Side-chain changes in a minibinder against an Acidiphilium peptidase domain

The target was a peptidase S24/S26A/S26B/S26C domain-containing protein from an unclassified Acidiphilium.

Target sequence: MEGPIDLSEILDLRRPSRYPVRVAGDALARRGILSGDILIADAATPPAPGKVAVVMLAGDVLVAQLAWRNGQWQLLSGRAGTEPVPVEGDDAEIWAIITGLVRTQV

Starting minibinder sequence: SRKEIILERKPEVHGLIQQIKDLVAEYAELSENPEDVSMKAKKFIDEDGDKMILLTITAPESMMEEMFEDIVRLMKKNGVYLQN

This is the structural model for those sequences.
Amino acid sequence: MEGPIDLSEILDLRRPSRYPVRVAGDALARRGILSGDILIADAATPPAPGKVAVVMLAGDVLVAQLAWRNGQWQLLSGRAGTEPVPVEGDDAEIWAIITGLVRTQV
Amino acid sequence: SRKEIILERKPEVHGLIQQIKDLVAEYAELSENPEDVSMKAKKFIDEDGDKMILLTITAPESMMEEMFEDIVRLMKKNGVYLQN
């Protein structure tokens, strides 16, 4: 028996490495992540292929799905036919991994 | 109109930067020209060798005062204070 549901416990929000991210746009819709969703990011979770990450890239801070190819991380596009973008150089950095999702607009 | 914020480049500030980005995006959604309201981030190393992030906030003058006051409020809530 699991007791009462406690969202702060389920989402592990007491960790200082965790923070909310609001989703804008539909680039991750094929991943089931919709505009208006709130994602829980964790800066202490290591990157892995297939995970969704918060990434600094080309002056932006954005959310994208990771792939590992040719010895480097790449960001997958949410649109067919669009090339993956390498996570490399001084203007690119993985900041956190998405560990949870909250949707209040059902 | 343009404002700059300089922060140490540490994982502890990523959450604050995300909150600032999300706040700027909310203001952009309220603007007649959302493309005029933005935040850009740039990594750099200062003259002492410390890893830093420069945030550049762009918005119409009529919106900037209110928006930047909200940004300063977020920074104070996270223990970060602007000088002058």
């Amino acid at each position: 028996m699991e007791g009462p549901i406690d969202l702060s416990e389920i989402l592990d929000l007491r960790r200082p490495s965790r923070y909310p991210v609001r989703v804008a746009g539909d680039a991750l819709a094929r991943r089931g992540i919709l505009s208006g969703d709130i994602l829980i990011a964790d800066a202490a979770t290591p990157p892995a292929p297939g995970k969704v990450a918060v990434v600094m890239l080309a002056g932006d801070v954005l959310v994208a799905q990771l792939a590992w190819r040719n010895g480097q991380w790449q960001l997958l596009s949410g649109r067919a036919g669009t090339e993956p973008v390498p996570v490399e150089g001084d203007d690119a950095e993985i900041w956190a991994i998405i560990t949870g999702l909250v949707r209040t607009q059902v | 109109s343009r404002k700059e914020i300089i922060l140490e480049r540490k994982p502890e500030v990523h959450g604050l930067i995300q909150q600032i980005k999300d706040l700027v995006a909310e203001y952009a959604e309220l603007s007649e020209n959302p493309e005029d309201v933005s935040m850009k981030a740039k990594k750099f190393i200062d003259e002492d060798g410390d890893k830093m992030i420069l945030l550049t906030i762009t918005a119409p003058e009529s919106m900037m005062e209110e928006m930047f006051e909200d940004i300063v409020r977020l920074m104070k809530k996270n223990g970060v204070y602007l000088q002058n």

All structures were predicted, and every effect on binding was inferred from those models rather than measured.

The first step, K43R in the binder's second strand, was computed to be essentially neutral. Lys43 had rested against target Met56, hydrogen-bonded to the backbone of Asp90 and formed a salt bridge with Glu93. Arginine, also long and positive, preserved these interactions and added contact with target Asp91, to no clear advantage. The starting design remained the reference, on which swaps were made and against which they were judged.

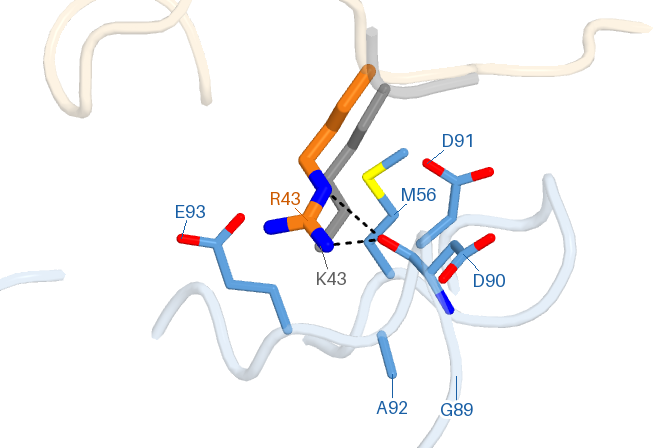
K43R near target Met56, Asp90 and Glu93, with the old side chain in gray, the new one in orange and target residues in blue. These views use one predicted model apiece and draw its polar contacts as dashes; the text counts only contacts that most of the models share.

D22N, in the binder's first helix, was predicted to impair binding. Asp22 had lain against target Arg22 and hydrogen-bonded to its backbone, whereas the uncharged asparagine only grazed it. The salt bridge from binder Glu26 to that arginine also vanished, suggesting that this part of the helix had loosened its hold.

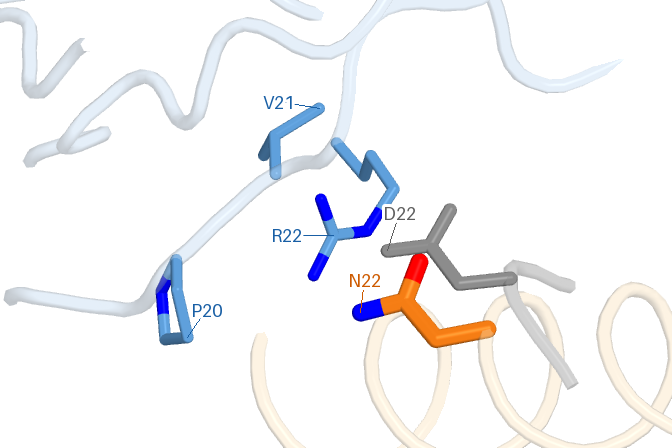
D22N beside target Pro20, Val21 and Arg22.

Combining H14E with K40R gave a large predicted loss. His14, in the first helix, had contacted target Tyr19 and Trp95, while Lys40, in the second strand, had touched target Gly59 and paired with Asp60. The variant could not be placed reliably on the target. A carboxylate beside aromatic rings was a plausible cause, but the two swaps were not separated.

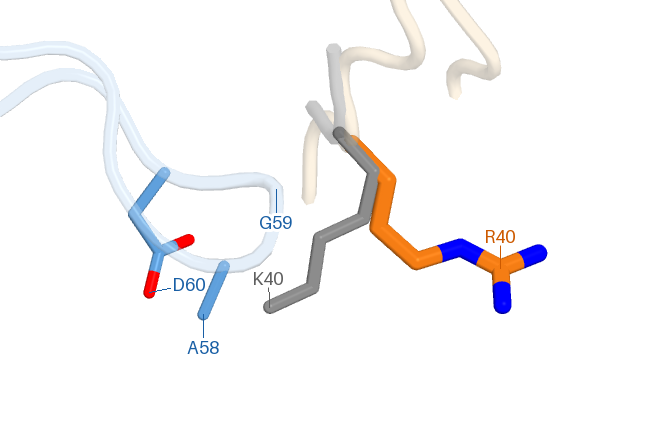
K40R, overlaid on the earlier design's pose, near target Ala58, Gly59 and Asp60.

The pair H14N and G15A was computed to be unfavorable. Asn14 still met target Tyr19 and Trp95, and Ala15 reached Tyr19 more fully than glycine had. These contacts did not explain the decline, although asparagine offers less flat surface to aromatic neighbors than a histidine ring does.

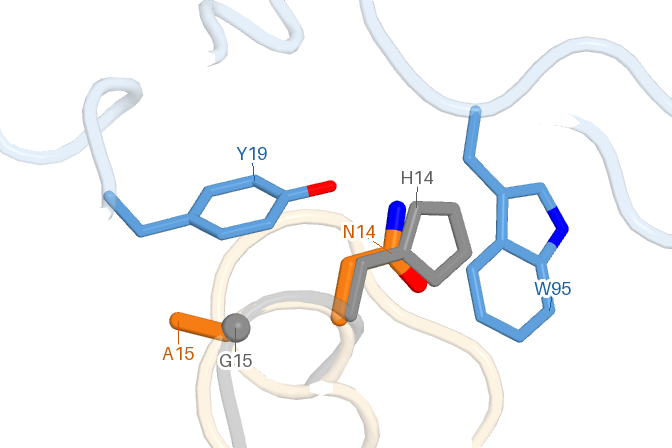
H14N and G15A against target Tyr19 and Trp95.

I17N together with K43L was predicted to impair binding severely, and no dependable complex emerged. Asparagine put a polar group where Ile17 of the first helix had covered target Trp95. Leucine could supply neither the hydrogen bond nor the salt bridge of Lys43. Either change might have been responsible.

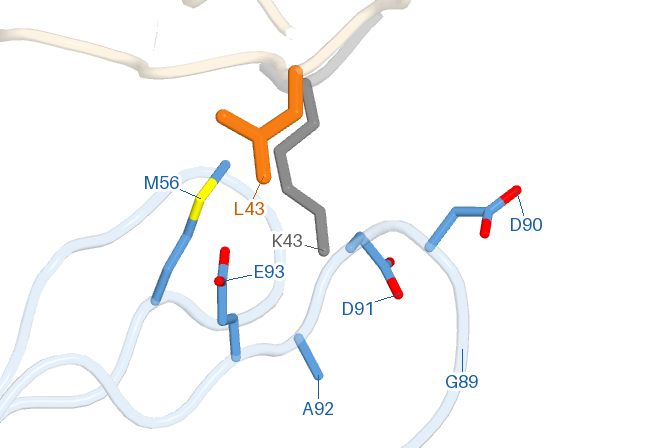
K43L, superimposed on the earlier design's pose, near target Met56, Asp90 and Glu93.

A large predicted loss also followed I53Q, in the binder's third strand. Ile53 had leaned on target Trp95, and with glutamine the binding mode became uncertain. Because this swap was made alone, it pointed to a need for hydrophobic surface here, although the branched isoleucine may also have supported the binder's own sheet.

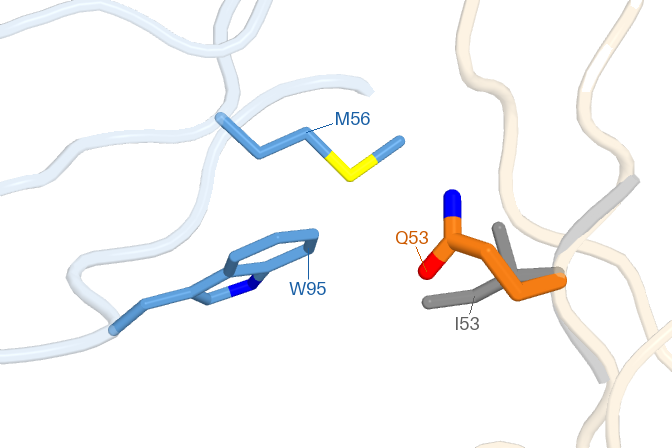
I53Q, placed on the earlier design's pose, beside target Met56 and Trp95.

K40G was computed to be unfavorable. Removing the side chain abolished the salt bridge to target Asp60 and most of the contact with Gly59. Binder Lys21 paired with Asp60 instead, Arg9 paired with Glu93, and Ala41 met Met56, but binder Asp22 and Glu26 both lost their hold on target Arg22. The new interactions apparently did not compensate.

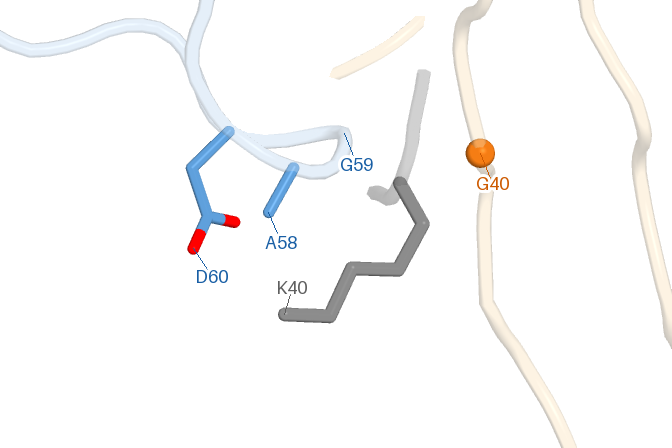
K40G next to target Ala58, Gly59 and Asp60.

Reversing the same charge with K40E produced a predicted loss as well. Glutamate could not pair with target Asp60 and only brushed Gly59, while binder Asp22 and Glu26 again lost contacts with target Arg22. Taken with the glycine result, this suggested that the lysine helped to seat the binder beyond its immediate surroundings.

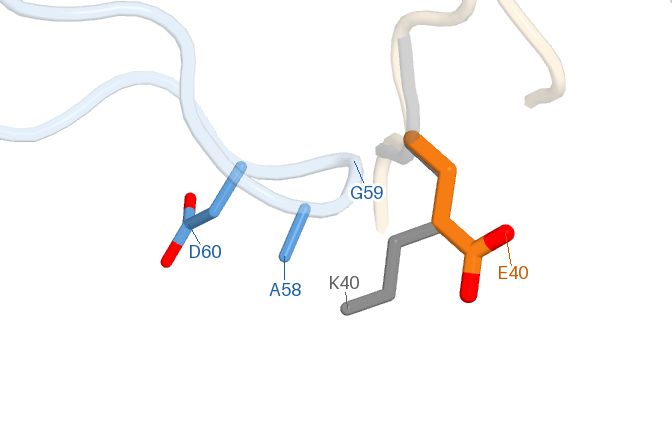
K40E facing target Gly59 and Asp60.

The double swap G15M and I17V was predicted to impair binding. It added bulk where binder Gly15 had only skimmed target Tyr19, and shortened the side chain lying on Trp95. The modelled arrangement was too uncertain to distinguish crowding at one site from poorer coverage at the other.

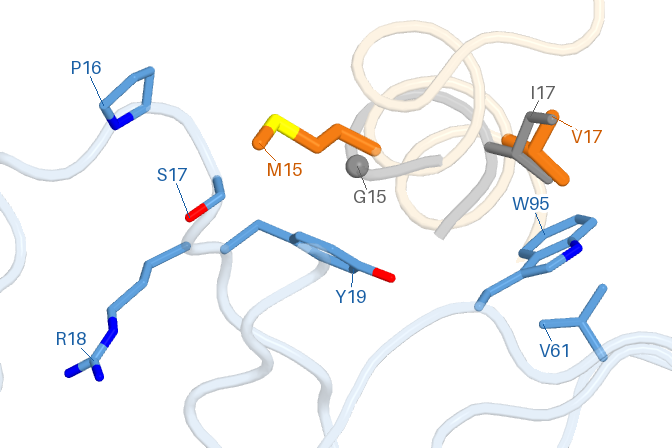
G15M and I17V near target Ser17, Tyr19 and Trp95.

For D22M, the computed effect was unfavorable. Methionine still lay against target Arg22 but could not reproduce the hydrogen bond to its backbone. Binder Gln18 gained contact with Val61, and Lys21 replaced Lys40 as the partner of target Asp60, while the Glu26 salt bridge disappeared. Nonpolar contact seemed an inadequate substitute for the aspartate.

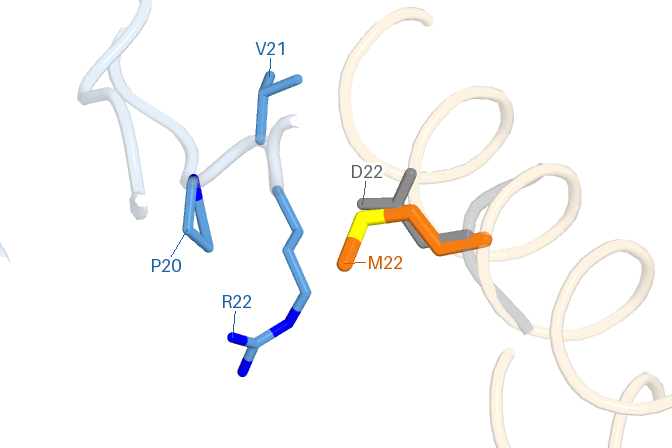
D22M alongside target Val21 and Arg22.

K40A with K43E brought a large predicted loss and left the binder without a credible placement. Both lysines of the second strand had formed salt bridges, to target Asp60 and Glu93 respectively. Removing one charge and reversing the other probably made the strand a poor match for this acidic surface, though their shares could not be assigned.

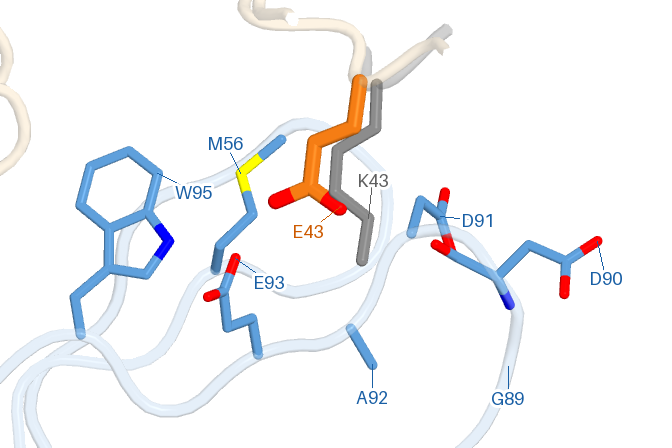
K43E near target Met56, Asp90 and Glu93.

G15V combined with D22E was computed to be unfavorable. Val15 reached target Ser17 and Tyr19, but the longer Glu22 made only glancing contact with target residues Pro20 to Arg22. Binder Arg9, Pro11 and Ala41 gained contacts, whereas His14 left Tyr19, Lys21 lost its hydrogen bond to Val61, and Glu26 lost its salt bridge. Keeping the negative charge was thus insufficient in this pairing.

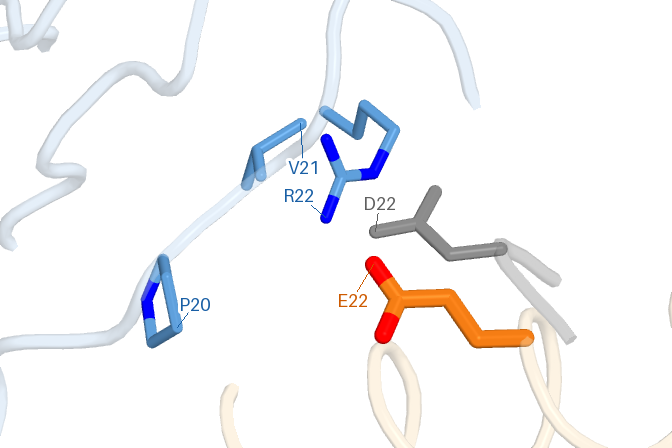
D22E beside target Pro20, Val21 and Arg22.

On its own, H14A was predicted to impair binding greatly, and the complex could no longer be modelled with confidence. A methyl group could hardly span target Tyr19 and Trp95 as histidine had, so the result implied that binder position 14 needed a substantial side chain.

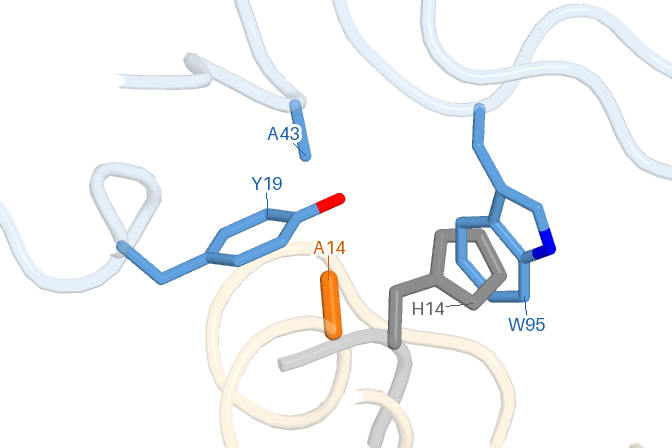
H14A among target Tyr19, Ala43 and Trp95.

R9H, in the loop preceding the binder's first helix, yielded a predicted gain. Arg9 had made no persistent contact with the target, whereas histidine hydrogen-bonded to Glu93. The shorter, less flexible side chain may have been easier to hold in place against that carboxylate. This variant became the reference.

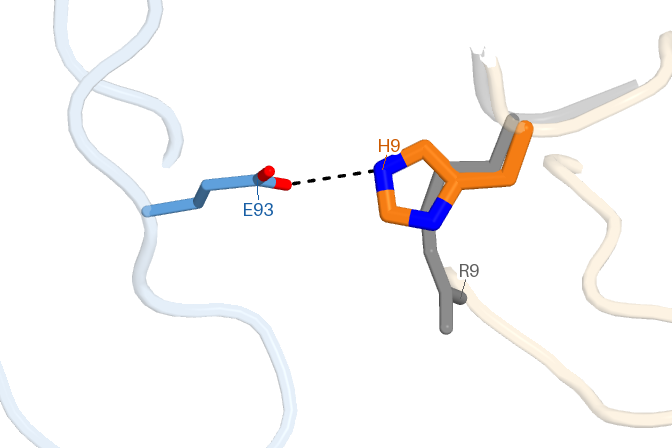
R9H and target Glu93.

D22Q, made on the new reference, was computed to be unfavorable. Glutamine scarcely reached target Arg22 and lacked the hydrogen bond to its backbone. Binder Pro11 gained contact with Ala43, but Lys21 no longer rested on Val61. Given the earlier replacements, the short length and the charge of aspartate may both have mattered.

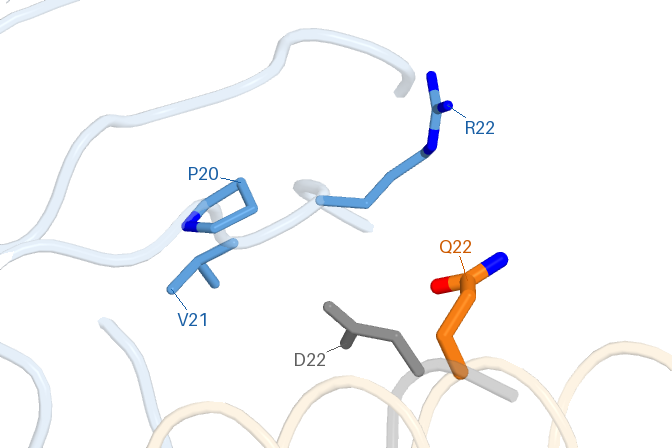
D22Q near target Pro20, Val21 and Arg22.

H14Y was predicted to improve binding. Tyrosine retained the contacts with target Tyr19 and Trp95 and extended to Ala43, consistent with a larger ring filling the site better. Binder Lys43 shifted from target Asp91 toward Asp90 and the backbone of Ala92, and Asp22 gave up its hydrogen bond, which was evidently dispensable here. Tyr14 joined His9 in the reference.

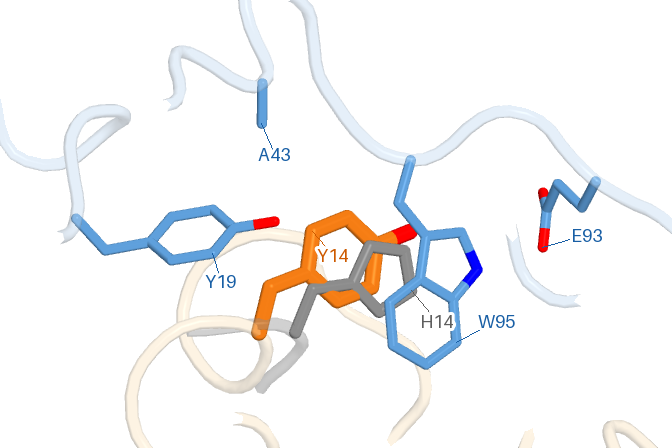
H14Y among target Tyr19, Ala43 and Trp95.

Tested alone on this background, K43E gave a predicted loss. Glutamate stayed against target Met56 but forfeited the lysine's contact with Asp90 and its hydrogen bond to the Ala92 backbone. It also brought a negative charge close to Glu93, making repulsion a likely contributor.

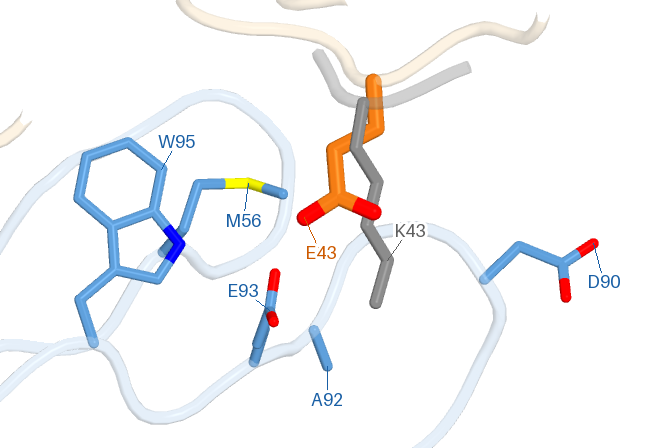
K43E near target Met56, Ala92 and Glu93.

Q18W with K43R was computed to be favorable, and both swaps were kept. In the first helix, Gln18 had touched target Tyr19 and Val21. Tryptophan left Tyr19 and spread over Val21, Val54, Val61, Leu62 and Val63, a hydrophobic patch suited to its broad ring. Arg43 lay against Met56, formed a salt bridge with Glu93 and hydrogen-bonded to the backbones of Gly89, Asp90 and Ala92, while binder Pro11 met Ala43. The earlier neutrality of K43R hinted at a larger role for tryptophan, but the background had changed and Q18W was never tested alone.

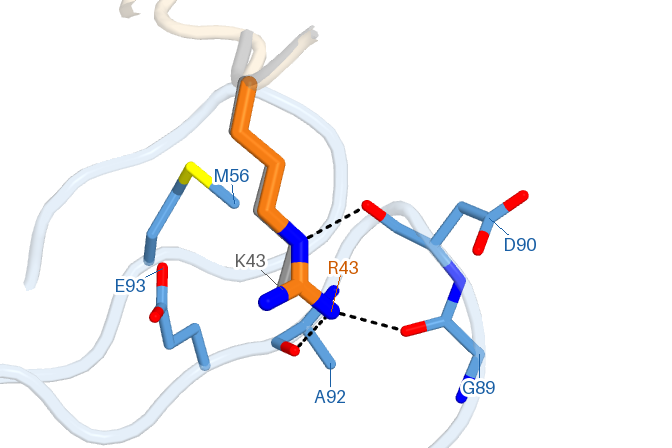
K43R near target Met56, Gly89, Asp90, Ala92 and Glu93.

The best design overall therefore carried R9H, H14Y, Q18W and K43R. It represented a large predicted gain over the start, with a confidently modelled interface.

Final minibinder sequence: SRKEIILEHKPEVYGLIWQIKDLVAEYAELSENPEDVSMKAKRFIDEDGDKMILLTITAPESMMEEMFEDIVRLMKKNGVYLQN

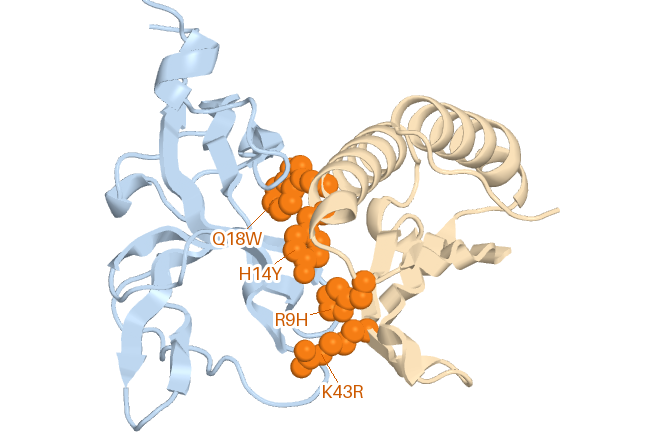
The whole final complex, with the target in pale blue, the binder in pale orange and side chains differing from the start as orange spheres.

Taken together, the predictions favored a binder that covered the target's aromatic and aliphatic surface with large nonpolar groups. An aromatic residue at binder position 14, best as tyrosine among those tried, spanned Tyr19, Ala43 and Trp95, with Ile17 and Ile53 also covering Trp95. Tryptophan at position 18 suited the valine-rich patch. Polar interactions complemented this core: histidine at 9 and a long positive side chain at 43 addressed target Glu93 and, for the latter, the nearby backbone, while Lys40 paired with Asp60. Binder Lys21 and the backbone of Ala41 hydrogen-bonded to the target backbone at Val61 and Gly59, respectively, though neither position was varied.

The predictions argued against alanine at binder position 14, glutamine at 53, glycine at 40 and glutamate at either 40 or 43. Aspartate remained the preferred residue at 22, even though it had no steady target contact in the final model. Enlarging Gly15 or replacing Ile17 accompanied only predicted losses, but always alongside another swap, so those cautions were less certain.